Engineer: What surface of the target does this binder cover?

Analyst: It lies along a helical stretch of a polyketide cyclase from a Gammaproteobacteria bacterium, where hydrophobic and charged side chains mix, and extends over neighbouring strands and loops. Every structure and change in binding here is computed rather than measured.

Engineer: The target sequence is: MQPSAVSRPAPSTGSRVRFTHTQVYRAALEDVFPLLCPVREYEYLPQWQCRIVRLDSGLIEEGGVFTTEDGGDVWVVARYVSNKSIRFIRVNAWRTMSYSIDVQPAPPGEVRLHWEQVITGLDAEGNRQVEVLRESDFRQMLDGMQALLQHYLDSGAMRQQ

The starting minibinder, 94 residues long, is: MLTKEEIEEKLFEIIKKYSNYDKDAVIRLSFDNGFTIFILLLKRGFIVYGYNFFDSIKFENEEEGFEKISKLLDKYSNDDSKIKLEVEGLDEER

Modelled complex:
């Protein structure tokens, strides 16, 4: 028998944050949930741009892949259950990011979406980027998105800046 | 709250003086629609990272940084926009 030290990967070194926020919309669920789609977001997010790599249906679908315009961030749709749940995985040179959107119980006439963002640094530079993030920034961004989407649901038009 | 032009002027001043800082710093820009852009000033010369929910960018020199920041401001604001500027890590009161 040859005793030897078992080679193992180094201990974990990635900085990580987990942020949550709940959005509330005044609309029917079937009117809101399909708009959570990289193709449909063009209808209400004036700053949204992406490059589609693969979407067989032409809309969000499990296994779909898209990127930022410059290709620096890759998004994969890791889970899609219509009117219930979406998970995105987003990766760039510095970070992995998991976004979960889950429909929550709500009174009639409301839609409640629970968001969870988990971000992990891939190296020292990514760790510094993760370590400066604040949950209040995440919540503020989702509140801004909520205002834009609610305007679109109410009027049928993109809110201009 | 600042106009787009005022933001550009302040950002250019901060970035030009970056080499004199001893520590990393964060610039946060908050726009009328609630979106936030992060600019990380790292102690590696003129390497500045832009990041937000929709975009991630990196630039390795002052000139590239100015151009990319200007494009981000054009994307998220116009001449009528009011933008909140917050700076962390650049405490000069010593």
């Amino acid at each position: 028998m040859q005793p030897s030290a078992v080679s193992r990967p180094a201990p974990s070194t990635g900085s990580r944050v987990r942020f949550t926020h709940t959005q509330v919309y005044r609309a029917a669920l079937e009117d809101v949930f399909p708009l959570l789609c990289p193709v449909r977001e063009y209808e209400y997010l004036p700053q949204w741009q992406c490059r589609i790599v693969r979407l067989d249906s032409g809309l969000i679908e499990e296994g779909g892949v898209f990127t930022t315009e410059d290709g620096g961030d890759v998004w994969v749709v890791a889970r899609y259950v219509s009117n219930k749940s979406i998970r995105f995985i987003r990766v760039n040179a510095w970070r992995t990011m998991s976004y979960s959107i889950d429909v929550q119980p709500a009174p009639p006439g409301e839609v409640r979406l629970h968001w969870e963002q988990v971000i992990t640094g891939l190296d020292a530079e990514g760790n510094r980027q993760v370590e400066v993030l604040r949950e209040s920034d995440f919540r503020q961004m989702l509140d801004g998105m909520q205002a834009l989407l609610q305007h679109y649901l109410d009027s049928g038009a993109m809110r201009q800046q | 709250m600042l106009t787009k032009e005022e933001i550009e002027e302040k950002l250019f001043e901060i970035i030009k003086k970056y080499s004199n800082y001893d520590k990393d710093a964060v610039i946060r820009l908050s726009f009328d629609n609630g979106f936030t852009i992060f600019i990380l000033l790292l102690k590696r010369g003129f390497i500045v990272y832009g990041y937000n929910f929709f975009d991630s960018i990196k630039f390795e020199n002052e000139e590239e940084g100015f151009e990319k920041i200007s494009k981000l401001l054009d994307k998220y604001s116009n001449d009528d926009s009011k933008i909140k500027l917050e700076v962390e890590g650049l405490d000069e009161e010593r």

Each mutant carries one binder substitution and is compared with the best design so far, the reference. Asn52 only grazes the target's Arg90 and Met141. Does valine in place of Asn52 weaken the interaction?

Analyst: No, the predicted interaction is essentially unaffected. Valine rests against target Met141, apparently for little gain, so asparagine stays.

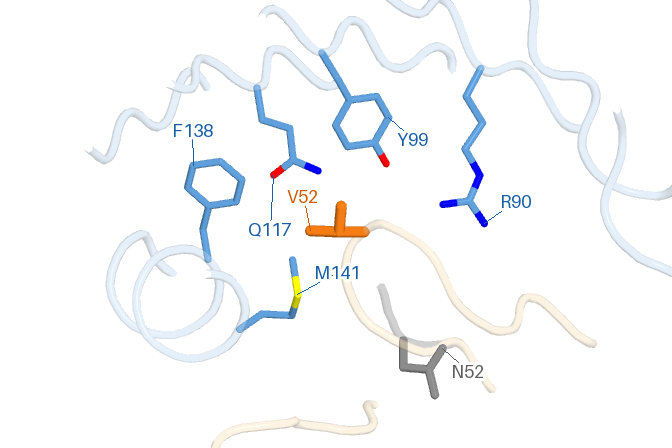
Valine in place of Asn52 near target Arg90, Tyr99 and Met141, with the old side chain gray, the new one orange and target residues blue. These views use one predicted model apiece and draw its polar contacts as dashes; the description keeps to bonds found in a majority of the models.

Engineer: Loop residue Asn78 hydrogen-bonds to the backbone of target Gln161. Could glutamate in place of Asn78 boost binding?

Analyst: No, predicted binding stays level. Glutamate touches Gln161 without that bond, suggesting the bond contributes little. The reference stands.

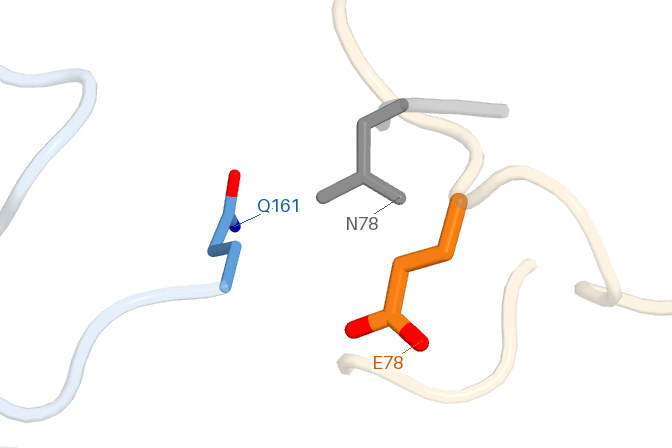
Glutamate in place of Asn78, beside target Gln161.

Engineer: Ser56, in a loop, touches target Trp94 and hydrogen-bonds to target Arg95. Does leucine in place of Ser56 tighten or loosen the complex?

Analyst: It loosens the modelled complex greatly. No reliable binding arrangement emerges, so I can only infer that leucine is too bulky for this spot.

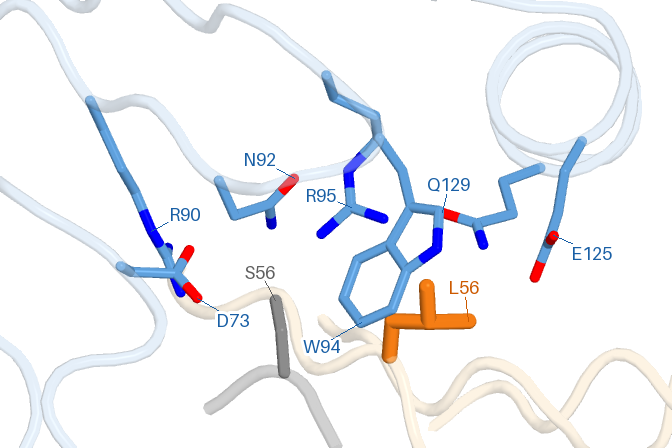
Leucine in place of Ser56, overlaid on the reference pose near target Asn92, Trp94 and Arg95.

Engineer: Loop residue Arg44 forms a salt bridge with target Glu125 but sits near the target's positive Arg128. Would you expect glutamine in place of Arg44 to help engagement?

Analyst: No, predicted engagement seems unaffected. Glutamine touches and hydrogen-bonds to Arg128. That bond and the relief of repulsion may offset the lost salt bridge. Arginine stays.

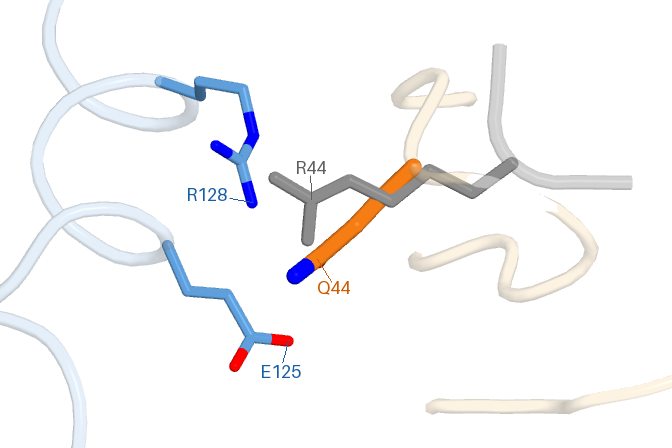
Glutamine in place of Arg44, with target Glu125 and Arg128.

Engineer: Tyr51, in a loop, leans on target Leu133. Does leucine in place of Tyr51 give better affinity than the reference has?

Analyst: Yes, far better predicted affinity, and this mutant becomes the reference. Leucine contacts the target's Leu133, Asp137, Phe138 and Met141, while binder Ile47 gains contact with target Trp94. A compact, branched side chain probably settles into this largely hydrophobic pocket better than a long ring with a polar tip.

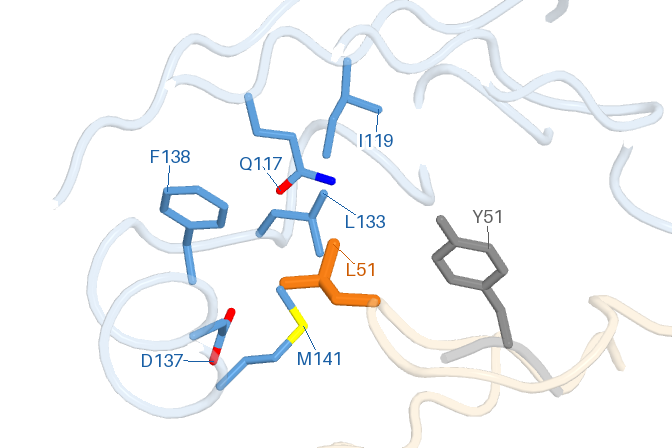
Leucine in place of Tyr51, with target Leu133, Asp137, Phe138 and Met141.

Engineer: Tyr49, on the binder's third strand, lies against target Gln129 and hydrogen-bonds to its backbone. Is the mutant with arginine in place of Tyr49 a stronger binder?

Analyst: No, it is predicted to be far weaker, with no trustworthy placement on the target. Losing the ring may be costly, as may bringing positive charge near the target's Arg95 and Arg128.

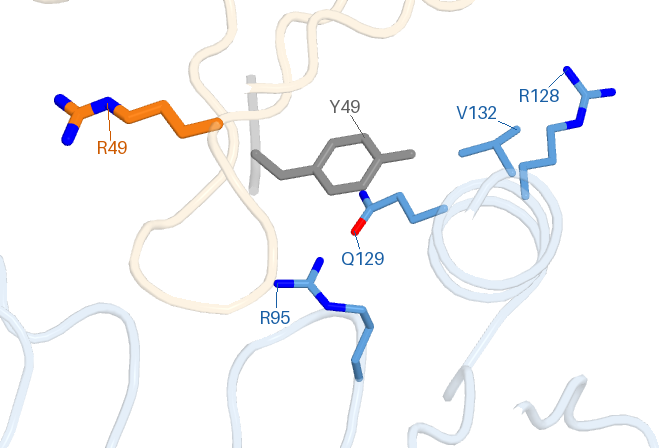
Arginine in place of Tyr49, with target Arg95, Arg128 and Gln129.

Engineer: Does threonine in place of Tyr49, that same partner of target Gln129, weaken the interaction?

Analyst: Yes, it greatly weakens the predicted interaction. Threonine hydrogen-bonds to target Arg95 instead, and the binder's Phe38, Ile47 and Leu51 lose contact with the target's Val132, Trp94 and Met141, respectively. Both replacements suggest that tyrosine's ring and reach help seat the surrounding interface.

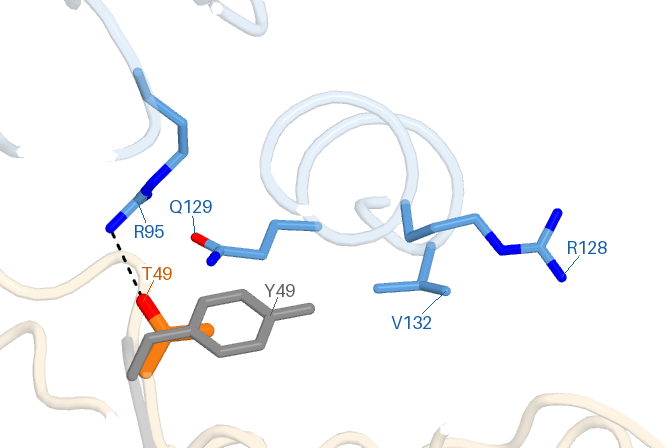
Threonine in place of Tyr49, with target Arg95, Gln129 and Val132.

Engineer: Loop residue Phe54 just brushes the target's Thr68, Asp73 and Arg90. Could tyrosine in place of Phe54 boost binding?

Analyst: No, it is expected to reduce binding. Its backbone hydrogen-bonds to Arg90, and the backbone of binder Leu51 gains a bond to target Tyr99, so the contacts do not explain the decline.

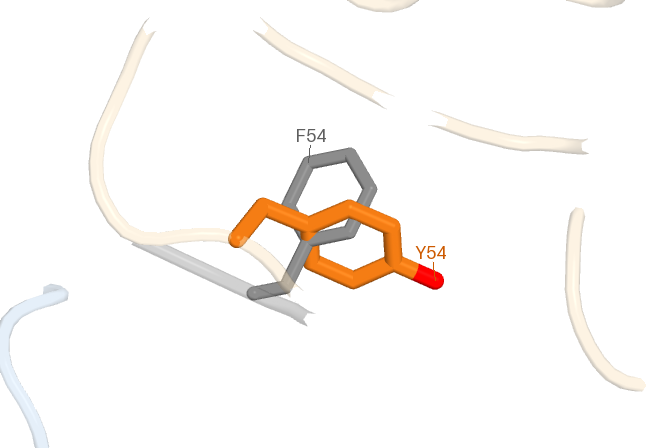
Tyrosine in place of Phe54, with no target residue close enough to draw.

Engineer: In the current reference, the backbone of Asn52 hydrogen-bonds to target Arg90. Does aspartate in place of Asn52 tighten or loosen the complex?

Analyst: Neither; modelled binding is about the same. Aspartate keeps that bond, adds a salt bridge to Arg90 and touches target Met141. The cost of stripping water from the charge may cancel the gain, and asparagine stays.

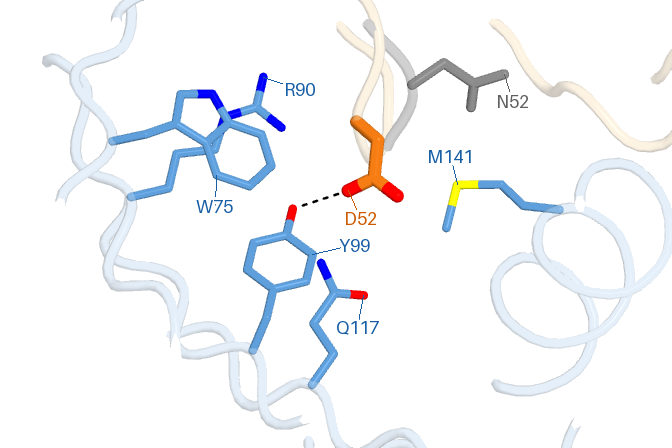
Aspartate in place of Asn52, with target Arg90, Tyr99 and Met141.

Engineer: Ile57, on the fourth strand, hardly reaches target Trp94. Would you expect phenylalanine in place of Ile57 to help engagement?

Analyst: No, it is predicted to hinder engagement severely. The ring finds no lasting target contact, and the binder shifts, with its Asp24 and Leu40 no longer resting against target Arg128. A rigid, bulky group may be hard to accommodate here.

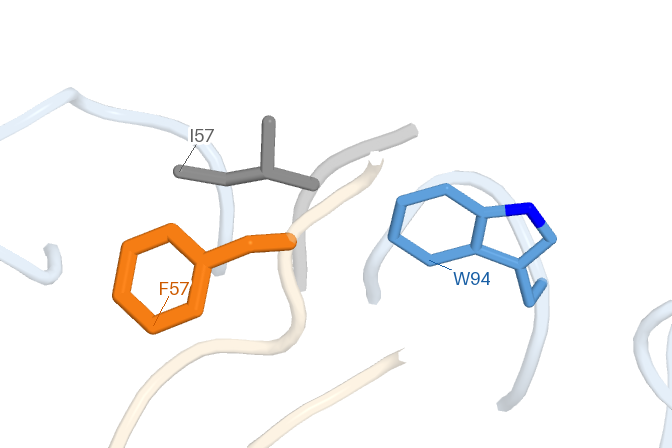
Phenylalanine in place of Ile57, near target Trp94.

Engineer: Loop residue Asn33 touches and hydrogen-bonds to target Gln161. Does aspartate in place of Asn33 give better affinity?

Analyst: No, far poorer computed affinity. Aspartate only skims the target's Gln47, Gly144 and Gln161. The binder shifts, and its Phe38 loses the target's Val132 and Leu133. Exchanging an amide that can donate hydrogen bonds for a negative charge may unsettle this edge.

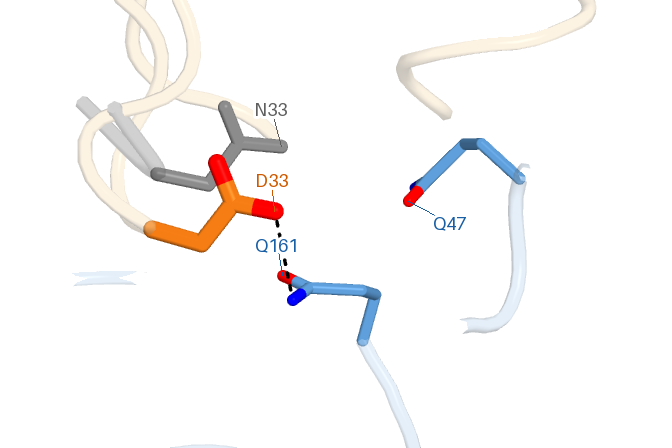
Aspartate in place of Asn33, with target Gln47 and Gln161.

Engineer: Asp55 meets a target loop, hydrogen-bonding to its Thr68 and the backbone of its Asp70 and Gly72, despite the negative charges of target Asp70 and Asp73. Does lysine in place of Asp55 make a stronger binder?

Analyst: No, a far weaker one in the prediction. Lysine loses those bonds and scarcely reaches Asp70. A short hydrogen-bonding group probably suits this loop better than a long side chain, even one of complementary charge.

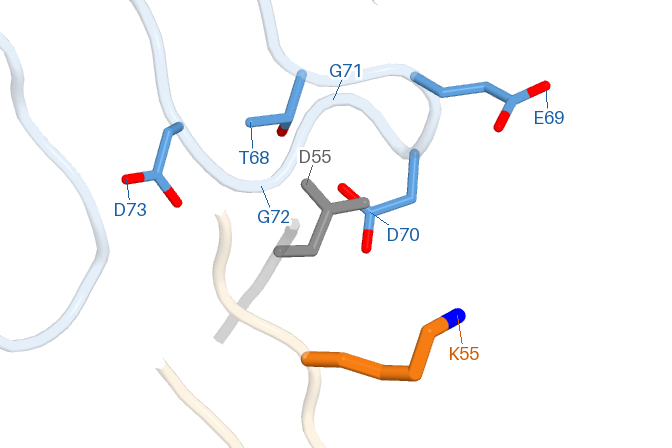
Lysine in place of Asp55, beside the target's Thr68 through Asp73.

Engineer: Ile47, on the third strand, sits against the target's Trp94 and Glu125. Does tryptophan in place of Ile47 weaken the interaction?

Analyst: Yes, the predicted interaction weakens sharply. Tryptophan keeps both partners, reaches target Gln129 and hydrogen-bonds to Glu125. However, binder Phe38 loses target Val132, and binder Asp55 loses its bond to target Thr68. The large ring seems to gain local contacts at the expense of the wider fit.

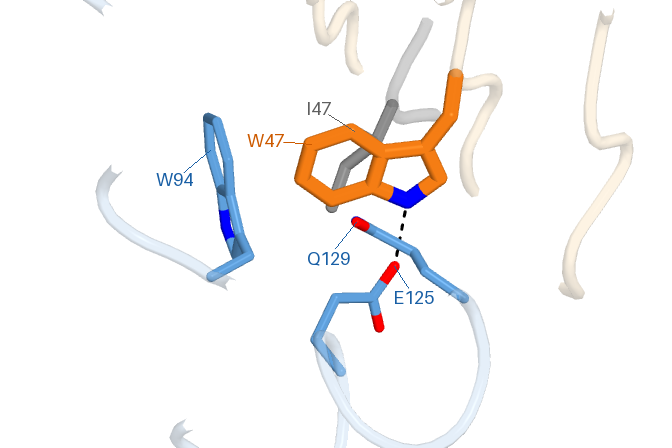
Tryptophan in place of Ile47, with target Trp94, Glu125 and Gln129.

Engineer: Back to Ile57 and its faint contact with target Trp94. Could arginine in place of Ile57 boost binding?

Analyst: Yes, it is predicted to boost binding, and this mutant becomes the reference, retaining Leu51. Arginine only brushes the target's Asp70 and Trp94. Elsewhere, binder Gly34 gains a backbone-to-backbone hydrogen bond with target Met141, binder Phe53 meets target Met145, and binder Asp55 bonds to the backbone of target Gly71. Unlike phenylalanine, arginine is flexible and may be drawn toward Asp70, though the benefit looks largely indirect.

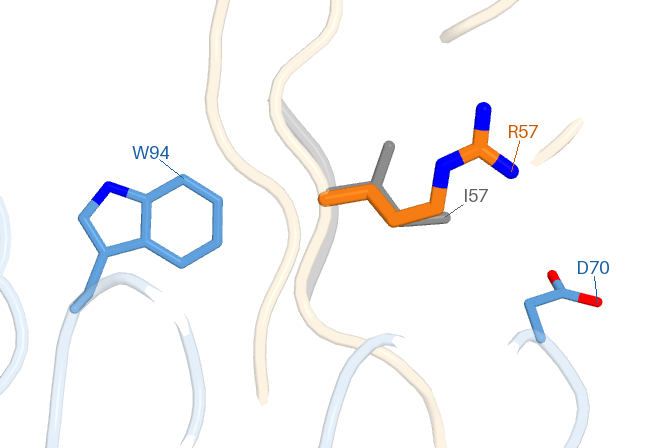
Arginine in place of Ile57, with target Asp70 and Trp94.

Engineer: Leu51 nestles among the target's Leu133, Asp137, Phe138 and Met141, and its backbone bonds to target Tyr99. Does glycine in place of Leu51 tighten or loosen the complex?

Analyst: It loosens the modelled complex. Glycine makes only marginal contact with the target's Arg90 and Met141. It presumably leaves the pocket empty and the binder loop more mobile.

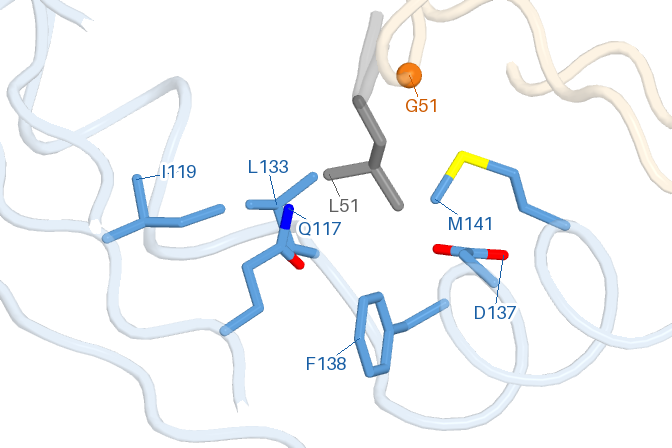
Glycine in place of Leu51, with target Leu133, Phe138 and Met141.

Engineer: Ser56 now hydrogen-bonds to the target's Asn92 and Arg95 and touches its Trp94. Would you expect alanine in place of Ser56 to help engagement?

Analyst: No, computed engagement seems unaffected, so serine stays. Alanine keeps the Trp94 contact without the bonds. Taken with the leucine mutant, this suggests that small size matters more here than the hydroxyl.

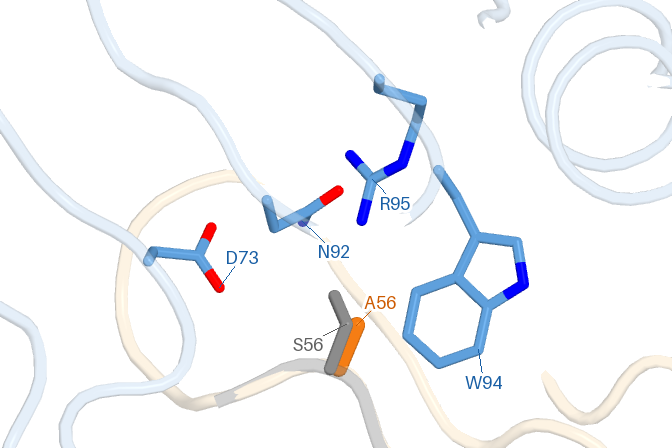
Alanine in place of Ser56, with target Asn92, Trp94 and Arg95.

Engineer: In this reference, the backbone of Phe54 hydrogen-bonds to target Arg90. Does tyrosine in place of Phe54 give better affinity here?

Analyst: No, predicted affinity is again poorer. The backbone bond survives, but binder Phe53 loses the target's Gln47 and Met145, and binder Phe35 loses target Met141. The added hydroxyl is disfavored in both settings, though no shared cause is evident.

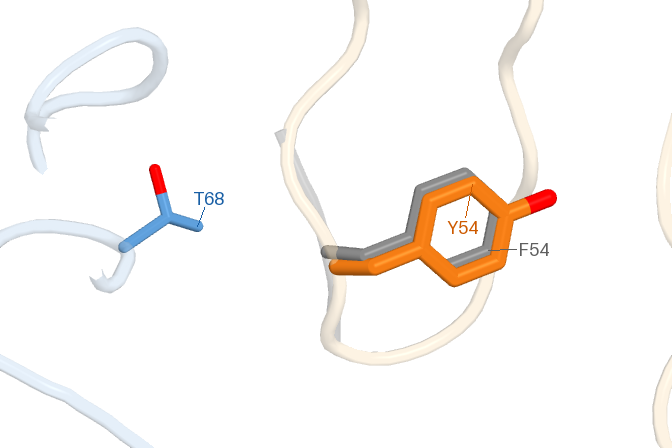
Tyrosine in place of Phe54, near target Thr68.

Engineer: Asp55 now bonds to the target's Thr68 and the backbone of its Asp70, Gly71 and Gly72. Is the mutant with serine in place of Asp55 a stronger binder?

Analyst: No, it is predicted to be equivalent, and aspartate stays. Serine hydrogen-bonds to Thr68 and Asp70 while removing the charge repulsion, which may make up for the lost bonds. Unlike lysine, it remains short enough to fit this loop, it seems.

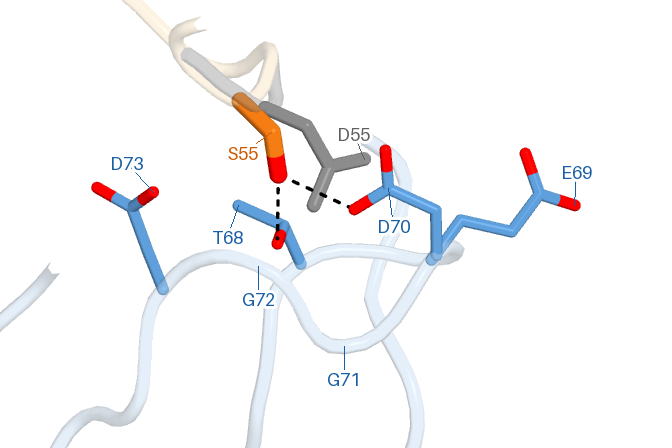
Serine in place of Asp55, beside the target's Thr68 through Asp73.

Engineer: Which design is best overall?

Analyst: The one with leucine in place of Tyr51 and arginine in place of Ile57. It is predicted to bind far better than the starting design, and its interface is modelled with confidence. Its sequence is: MLTKEEIEEKLFEIIKKYSNYDKDAVIRLSFDNGFTIFILLLKRGFIVYGLNFFDSRKFENEEEGFEKISKLLDKYSNDDSKIKLEVEGLDEER

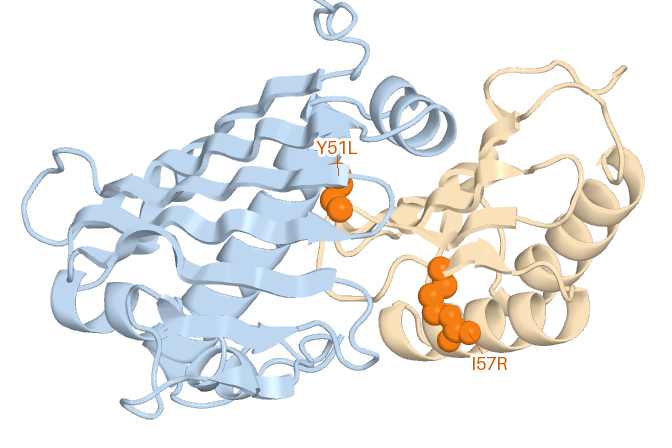
The whole final complex, with the target pale blue, the binder pale orange, and binder Leu51 and Arg57 as orange spheres.

Engineer: What does this target want from a binder?

Analyst: The predictions favor an interface centred on binder positions 47 to 57. Position 51 prefers a medium-sized aliphatic side chain for the pocket lined by the target's Leu133, Phe138 and Met141. Beside it, they favor tyrosine at 49 against target Gln129 and isoleucine at 47 against target Trp94. They also favor phenylalanine over tyrosine at 54, a short hydrogen-bonding residue at 55, a small one at 56 and arginine at 57. Further out, asparagine beats aspartate at 33, and binder Phe38 looks worth keeping against target Val132, since several of the poorest mutants lose that contact. Binder positions 44, 52 and 78 tolerate the substitutions tried.

The predictions disfavor large rings at 47 and 57, bulk at 56, lysine at 55, glycine at 51, and arginine or threonine at 49. An extra hydrogen bond or salt bridge does not by itself improve predicted binding; the favored side chains fit their site while preserving the contacts around it.